# A helical minibinder against a stress-response A/B barrel protein

The target was a stress-response A/B barrel domain-containing protein from Burkholderiales.

Target sequence: MIKHIVMWNIRGETADKKRVSALFVKSRFETLIGVIPGLTSLEVGLDTSGVDYACDVVLYTEFADQQALENYATHPEHLRVKQEIGDLRISRYQVDYPWDVAETVERAI

Starting binder sequence: QYYYYYAQMIMELMQALIEMIAEVEAEEEEVEEEEEDEEDEEERERRRRRLALMKEMLIDMLMDLIIEFFRYFR

Modelled complex:
């Protein structure tokens, strides 16, 4: 399993406008639930901490394997969502990492 | 005292939504006024769809807030 976690800051002149735009981003990504083969979990969160170093939005996704993540990157529905949200995302931070229970079992030898 | 804060918060959010709707409508007009040779039609259509979806969501949110405002003050 691959975890793909992305954080963005969102364009907006005021906190209220940023929050509304973040809700738009959330709504578009949620259209991918049940549509992308191998995308096994999708969650979009909006920051409530308000600290100076917080990002505005997080996309949390899980993929069955690396191939599923690669297929997602070019999937027409994912590309549609990227086009719909356009330049609302003004900075991007990302962590991808494997999460695999089988790795712990192989150490038993 | 508490209801003043709540009513002020709602009105500020409504104001932000009204301003954002106006901004989207201005952007829609720009898309329709662009010359054909400045961007391809596929990209122009994608911008058009994005703006329409954004405006729909903003209007829905504004309508929900108007209903909440009247429910609160009836």
């Amino acid at each position: 399993m691959i975890k793909h976690i992305v954080m963005w800051n969102i364009r907006g002149e005021t906190a209220d406008k940023k929050r509304v735009s973040a809700l738009f981003v959330k709504s578009r990504f949620e259209t991918l639930i049940g549509v992308i083969p191998g995308l096994t979990s999708l969650e979009v969160g909006l920051d409530t901490s308000g600290v100076d170093y917080a990002c505005d939005v997080v996309l949390y996704t899980e993929f069955a394997d690396q191939q599923a993540l690669e297929n997602y990157a070019t999937h027409p529905e994912h590309l549609r969502v990227k086009q719909e949200i356009g330049d609302l995302r003004i900075s991007r931070y990302q962590v991808d990492y494997p999460w695999d229970v089988a790795e712990t079992v192989e150490r038993a030898i | 005292q508490y209801y003043y804060y709540y009513a002020q918060m709602i009105m500020e959010l409504m104001q932000a939504l009204i301003e954002m709707i106006a901004e989207v409508e201005a952007e829609e007009e720009e898309v329709e006024e662009e010359e054909e040779d400045e961007e391809d039609e596929e990209e122009r259509e994608r911008r058009r769809r994005r703006l329409a979806l954004m405006k729909e969501m903003l209007i829905d949110m504004l309508m929900d807030l108007i209903i909440e405002f009247f429910r609160y003050f009836r």

All structures and binding outcomes described here were computed, and none was measured in an experiment.

## Around the target's D16, K17 and V20

The first variant combined E19->K and M20->I in the binder's first helix, and predicted binding was about the same. E19 had formed a salt bridge with target K17, whereas the lysine found no steady partner. M20 had lain against target K17 and V20, and the shorter isoleucine kept only V20. Elsewhere, binder L17 left target V20 while R50 and M57 of the second helix gained contacts, which may have offset the losses. The starting design remained the incumbent, the best design so far.

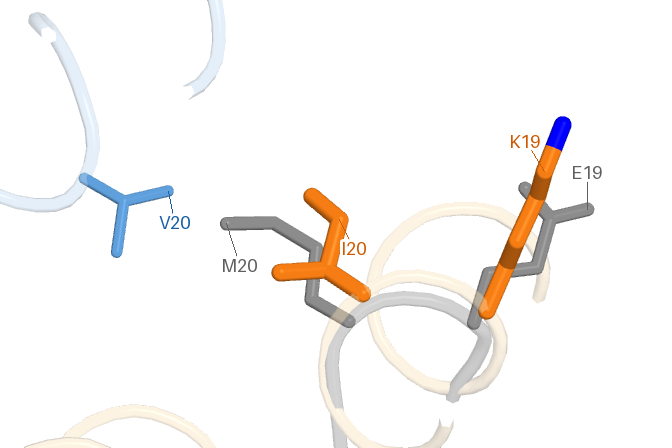
Binder swaps E19->K and M20->I near target V20, with the old binder laid onto the new pose, old side chains in gray, new ones in orange and target residues in blue. Each close-up shows one of several predicted models, with close polar atoms joined by dashes; the description keeps to bonds found in a majority of the models.

The binder swap L13->I also left predicted affinity essentially unchanged, and was not kept. Leucine had rested against target D16, which isoleucine only grazed. A nonpolar side chain has little to offer a carboxylate, so loosening this contact probably cost little.

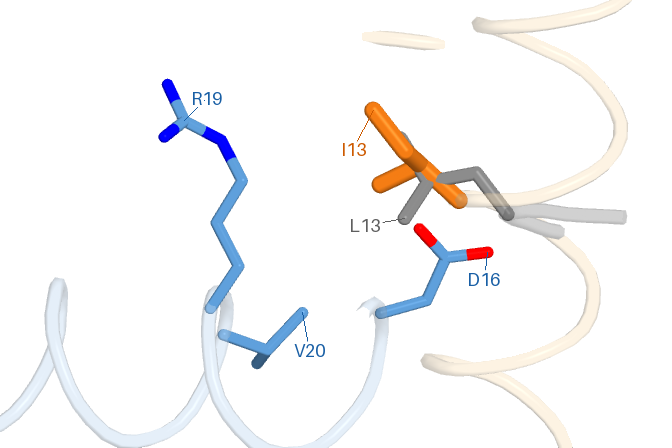
Binder swap L13->I beside target D16, R19 and V20.

On the binder's second helix, L53->K with M54->W made no appreciable difference to predicted binding. L53 had touched target R28 and E84, and lysine retained only the acidic E84. Tryptophan preserved methionine's contact with target F24 and extended to L88. The pair was tolerated but not adopted, and a gain from one swap could have hidden a loss from the other.

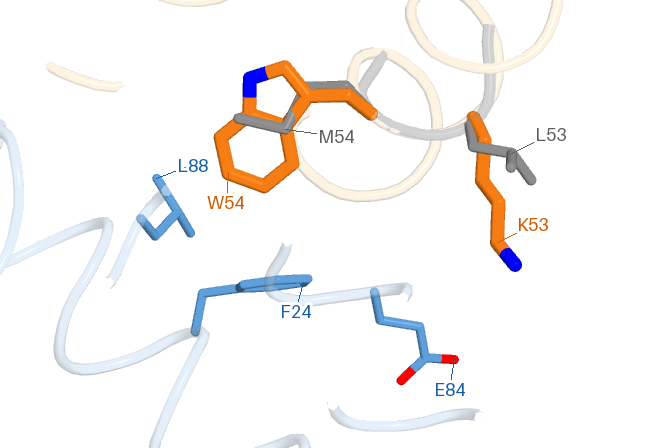
Binder swaps L53->K and M54->W among target F24, E84 and L88, with the old binder laid onto the new pose.

With E19->D, the binder was predicted to bind about as tightly as before. Aspartate kept the charge but, being a methylene shorter, lost the salt bridge to target K17. Binder L17 and M20 also shed contacts, while R50 reached target F24 and L88 and hydrogen-bonded to the backbone of I85. The salt bridge thus seemed dispensable when the second helix could compensate. The incumbent stayed.

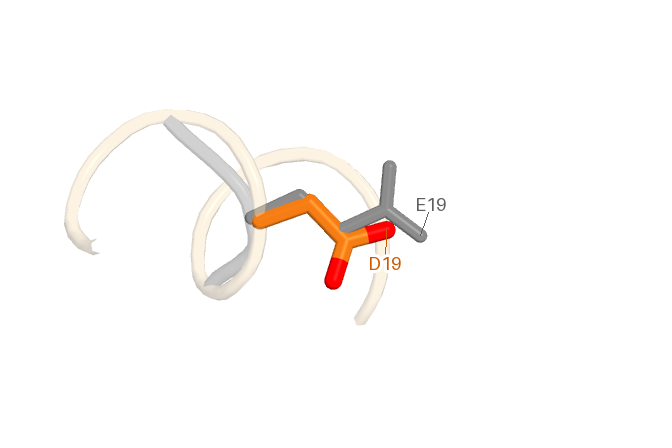
Binder swap E19->D, with the old binder laid onto the new pose and no target residue close enough to draw.

The swap E12->S was predicted to improve binding. The binder's glutamate had held its negative charge close to that of target D16, and serine formed a hydrogen bond with the same residue. A small, neutral hydroxyl can donate to a carboxylate, so the gain plausibly came from exchanging repulsion for attraction. This variant became the incumbent.

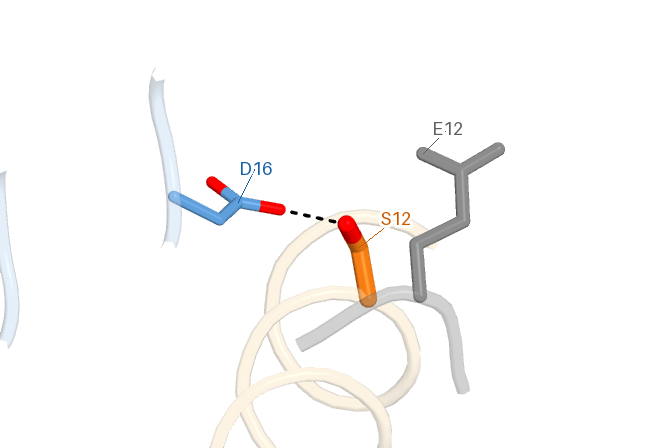
Binder swap E12->S next to target D16.

## The second helix against the target's F24, Q83 and E84

Predicted affinity held level after L53->F. In the new incumbent, binder L53 lay against target F24 and E84. Phenylalanine kept both and added R28, while binder A16 settled against target D16. The site evidently had room for a ring, but the added contact brought no clear benefit and leucine was retained.

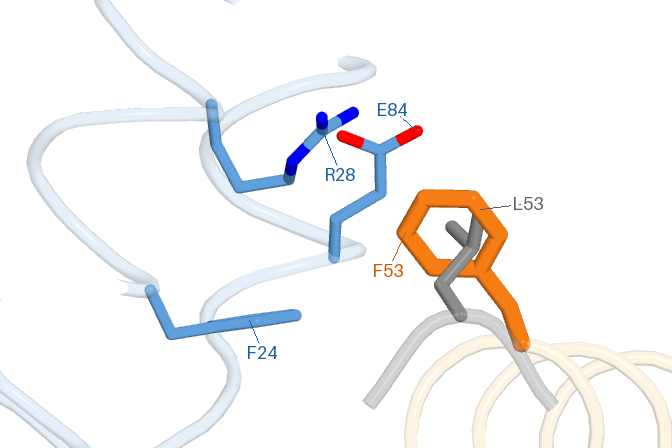
Binder swap L53->F among target F24, R28 and E84.

Reversing a binder charge with R50->E was predicted to impair binding. Arginine had lain along target Q83 and E84. Glutamate made a hydrogen bond to Q83 but lost E84, and binder L53 slipped off target F24. Placing an acid near E84 and loosening the nonpolar contact probably outweighed the new bond, and R50 stayed.

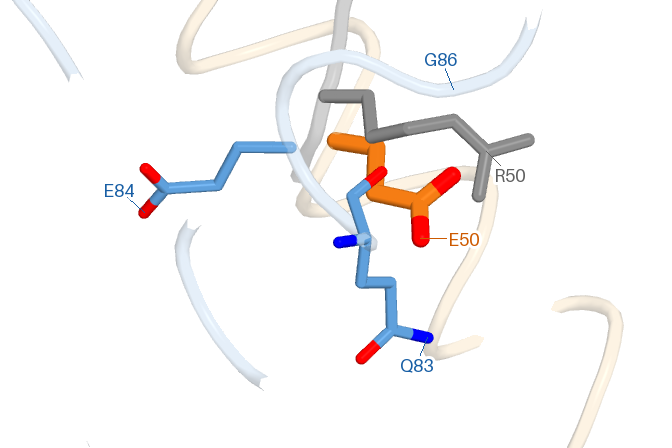
Binder swap R50->E near target Q83, E84 and G86.

Predicted affinity fell sharply with M54->R, and the swap was discarded. Binder M54 had packed against the ring of target F24, but with arginine the complex could not be modelled reliably, so no new contacts could be read. A likely explanation was that the strongly hydrated guanidinium group suited this nonpolar spot poorly.

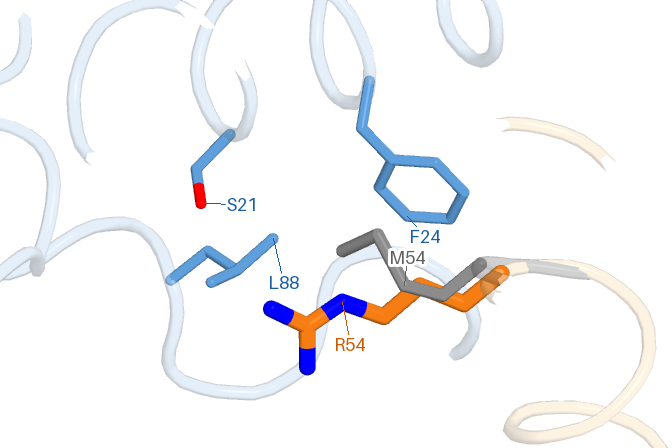
Binder swap M54->R near target S21, F24 and L88, with the variant laid onto the earlier design's pose.

A variant carrying E19->K and L53->V was predicted to bind far more weakly, and was dropped. It altered both the binder's salt bridge to target K17 and its packing against target F24 and E84, and yielded no trustworthy bound structure. E19->K had been tolerated earlier in different company. Disturbing both helices together may have been too much, but neither swap could be blamed individually.

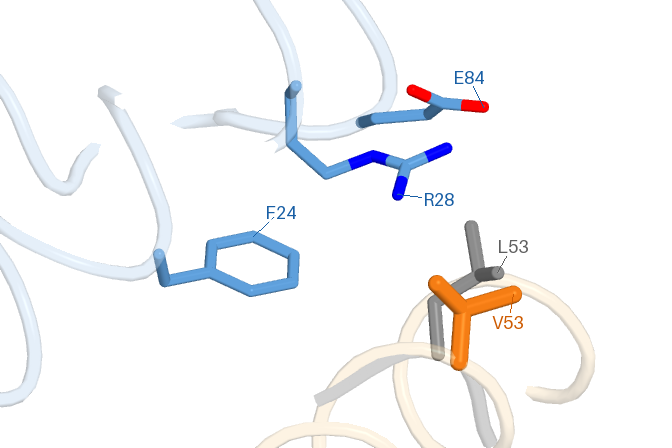
Binder swap L53->V near target F24, R28 and E84, with the variant laid onto the earlier design's pose.

With L53->Y alone, predicted binding was much weaker. The leucine's contacts with target F24 and E84 gave way to an uncertain placement of the binder, and the variant was set aside. Since phenylalanine had been tolerated, the extra hydroxyl was the natural suspect, perhaps because it lacked room or a partner. No dependable contacts were available to confirm this.

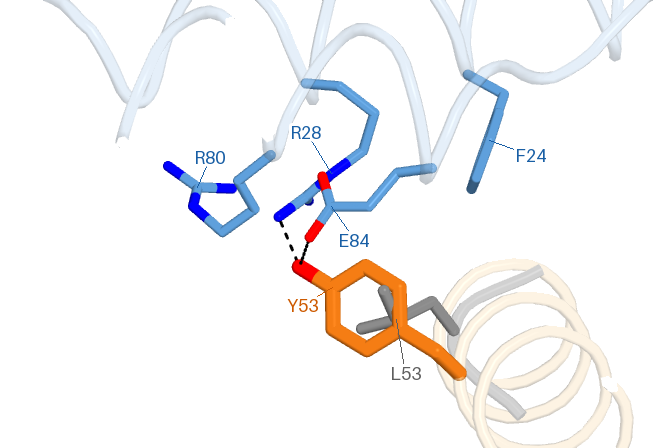
Binder swap L53->Y among target F24, R28, R80 and E84.

## Along the target helix from V20 to R28

Back on the binder's first helix, M20->Q had little effect on predicted affinity. Glutamine kept the contact with target V20 but not K17, and binder S12 lost its hydrogen bond to target D16. Meanwhile binder R50 gained packing on target F24, a hydrogen bond to the I85 backbone and a salt bridge with D87. Losses on one helix again appeared to be balanced on the other, and the incumbent stood.

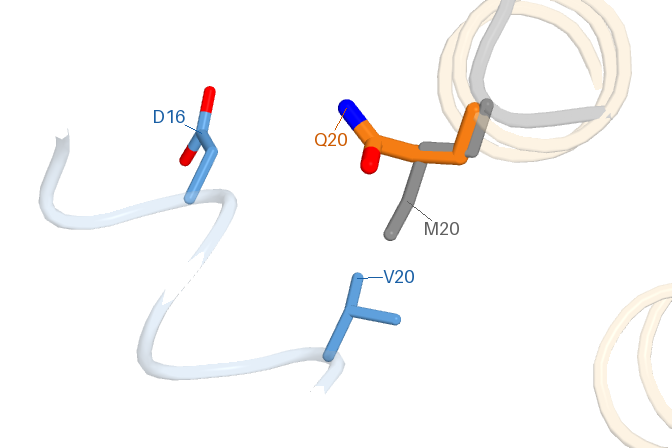
Binder swap M20->Q near target D16 and V20, with the old binder laid onto the new pose.

Predicted affinity rose when R49->H was paired with L53->V. Binder R49 had formed a salt bridge with target E84, which histidine only brushed. Valine held on to target F24 and exchanged E84 for R28, and binder A16 gained contact with target D16. The smaller side chains may have let the helix seat better, although the contacts did not clearly explain the gain. Valine had also featured in a large predicted loss alongside E19->K, so its effect seemed to depend on context. Both swaps entered the incumbent.

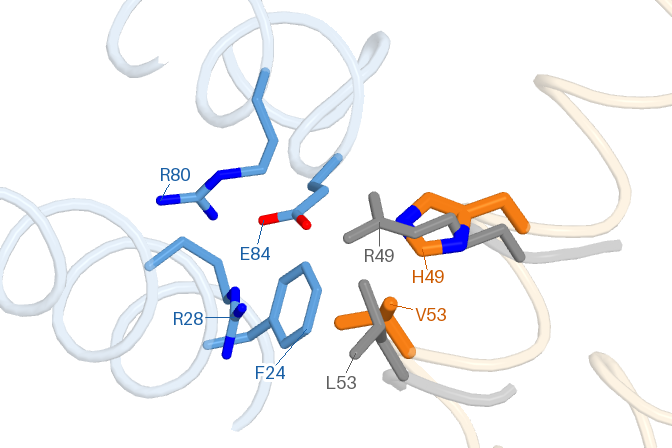
Binder swaps R49->H and L53->V among target F24, R28, R80 and E84.

Together, L17->H and V53->A were predicted to impair binding severely. Binder L17 had covered target V20, and V53 had met target F24 and R28. The variant had no reliable bound arrangement and was not kept. Making one nonpolar contact polar while shrinking another could have weakened the hold of both helices, though their shares could not be separated.

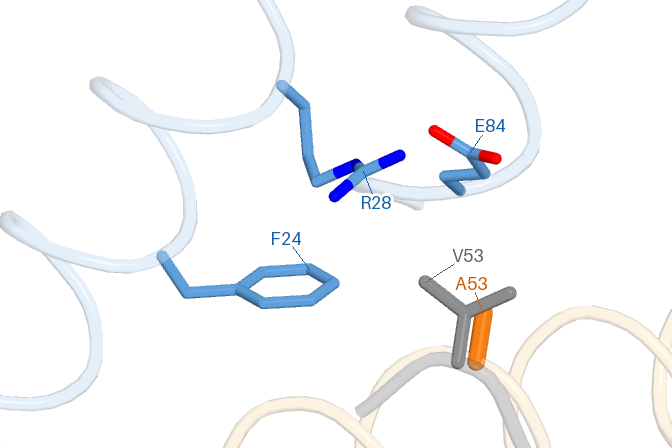
Binder swap V53->A facing target F24, R28 and E84.

The binder was predicted to bind more weakly with M54->K. Lysine still lay against target F24, as methionine had, so the contacts alone did not account for the loss. Its methylenes can imitate methionine, but its charged tip is costly to shield from water. That reading agreed with the poor result for arginine and the tolerance of tryptophan in an earlier pair. M54 was retained.

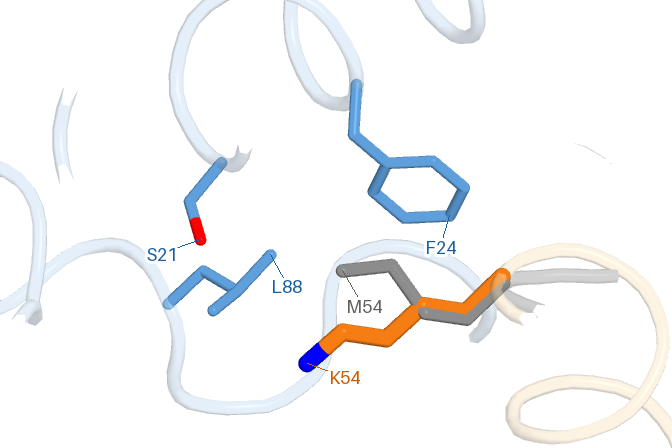
Binder swap M54->K near target S21, F24 and L88.

After M57->F, predicted binding was much stronger. Methionine had touched target L23 and F24, and phenylalanine kept these while reaching S27. Farther along the helix, binder R46 gained a backbone hydrogen bond with target Q83. The broad, rigid ring probably covered this largely nonpolar surface more fully than a flexible chain could. The variant became the incumbent.

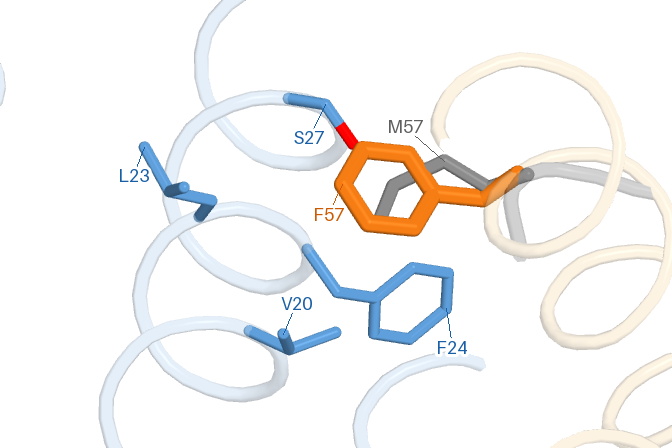
Binder swap M57->F against target V20, L23, F24 and S27.

## The outer surface, rim and centre of the interface

The binder swaps Y6->K and F69->Y left predicted binding about where it was. Neither position made steady contact with the target before or after, which probably explained the indifference even to an added charge. Neither swap was carried forward.

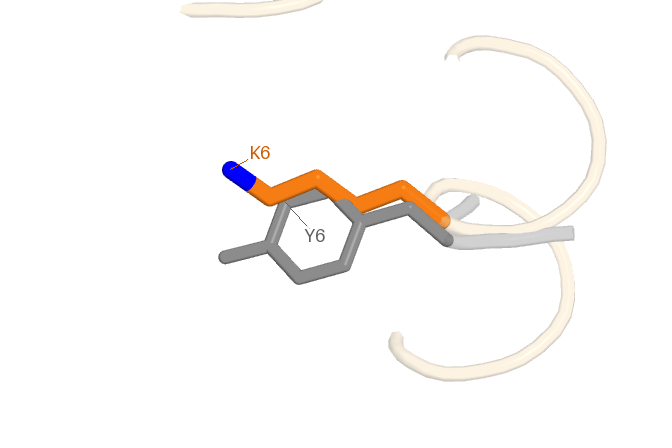
Binder swap Y6->K, with no target residue close enough to draw.

Nor did predicted affinity move appreciably with R46->M. Methionine reproduced both the packing on target Q83 and the backbone hydrogen bond. The contact apparently needed no positive charge, as might be expected for a main-chain bond and a long side chain resting on a neutral partner. The incumbent kept R46.

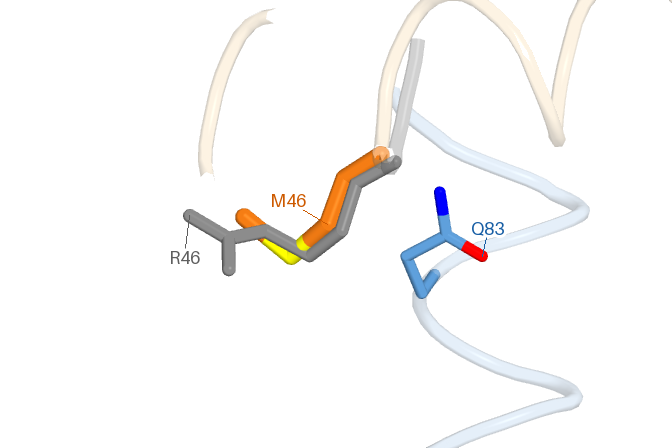
Binder swap R46->M beside target Q83.

Combining E23->R with V53->A made predicted affinity fall steeply. Binder E23 had formed a salt bridge with target K17 while sitting near the like charge of target E13, and arginine simply reversed those relationships. Alanine scarcely reached target F24 and E84 and lost R28, all of which valine had contacted in the incumbent. Both variants containing V53->A had suffered large predicted losses, suggesting that a methyl group was too small here, although the swap was never tested alone. The pair was rejected.

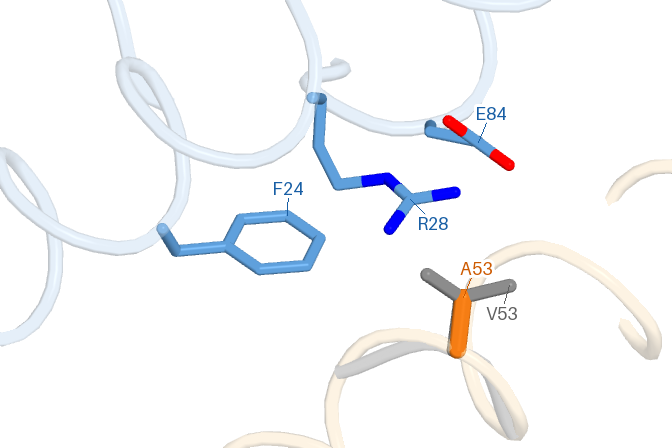
Binder swap V53->A opposite target F24, R28 and E84.

The pairing of L17->E and F57->Y was predicted to weaken binding. Glutamate still touched target V20, but brought a charge to a nonpolar partner. Tyrosine kept the ring's contacts with target L23, F24 and S27 and added a hydrogen bond to the L23 backbone. The cost of partly burying either polar group might have exceeded the value of that bond. The incumbent was unchanged.

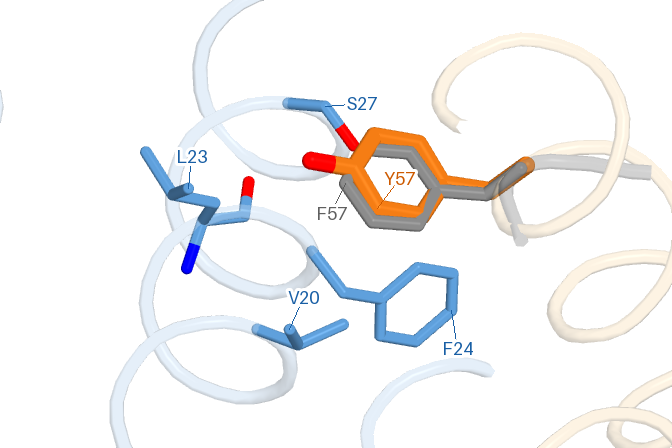
Binder swap F57->Y against target V20, L23, F24 and S27.

## What the target asks of a binder

The best design carried E12->S, R49->H, L53->V and M57->F. It was predicted to bind far more tightly than the starting design, and its interface was modelled with confidence.

Final binder sequence: QYYYYYAQMIMSLMQALIEMIAEVEAEEEEVEEEEEDEEDEEERERRRHRLAVMKEFLIDMLMDLIIEFFRYFR

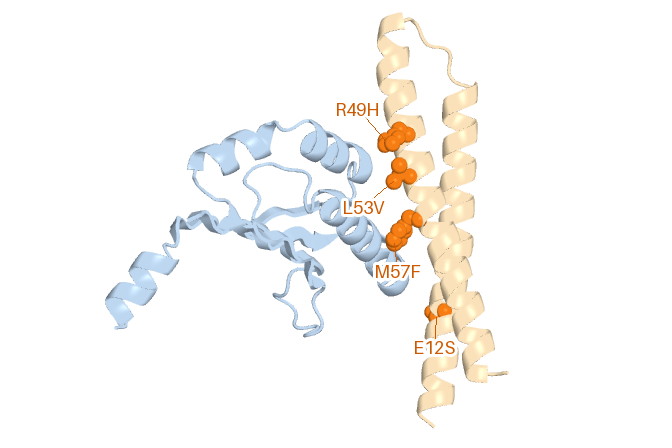
The final complex, with the target in pale blue, the binder in pale orange and the side chains that differ from the start as orange spheres.

The predictions favored nonpolar cover for the target's V20, L23 and F24, supplied by binder L17, M20, V53, M54, F57 and M61. Phenylalanine at binder position 57 gave the largest predicted gain from a single swap. Position 54 was best kept nonpolar, avoiding lysine and arginine. Position 53 accepted leucine, phenylalanine or, alongside H49, valine, while tyrosine and both alanine-containing variants fared badly. Polar replacements for L17 also appeared unfavorable, though they were tried only in pairs.

At the rim, the predictions favored a small, neutral hydrogen-bond donor at binder position 12 facing target D16. Near target E84 they favored arginine over glutamate at position 50, with H49 packing against and hydrogen-bonding to that acid in the final model. Binder E19 and E23 paired with target K17, although E19 could sometimes be replaced, and positions 13, 20 and 46 tolerated the alternatives tried. Overall, the models favored a well-filled nonpolar centre with no added charge, and a rim that kept acidic side chains away from the target's D16 and E84.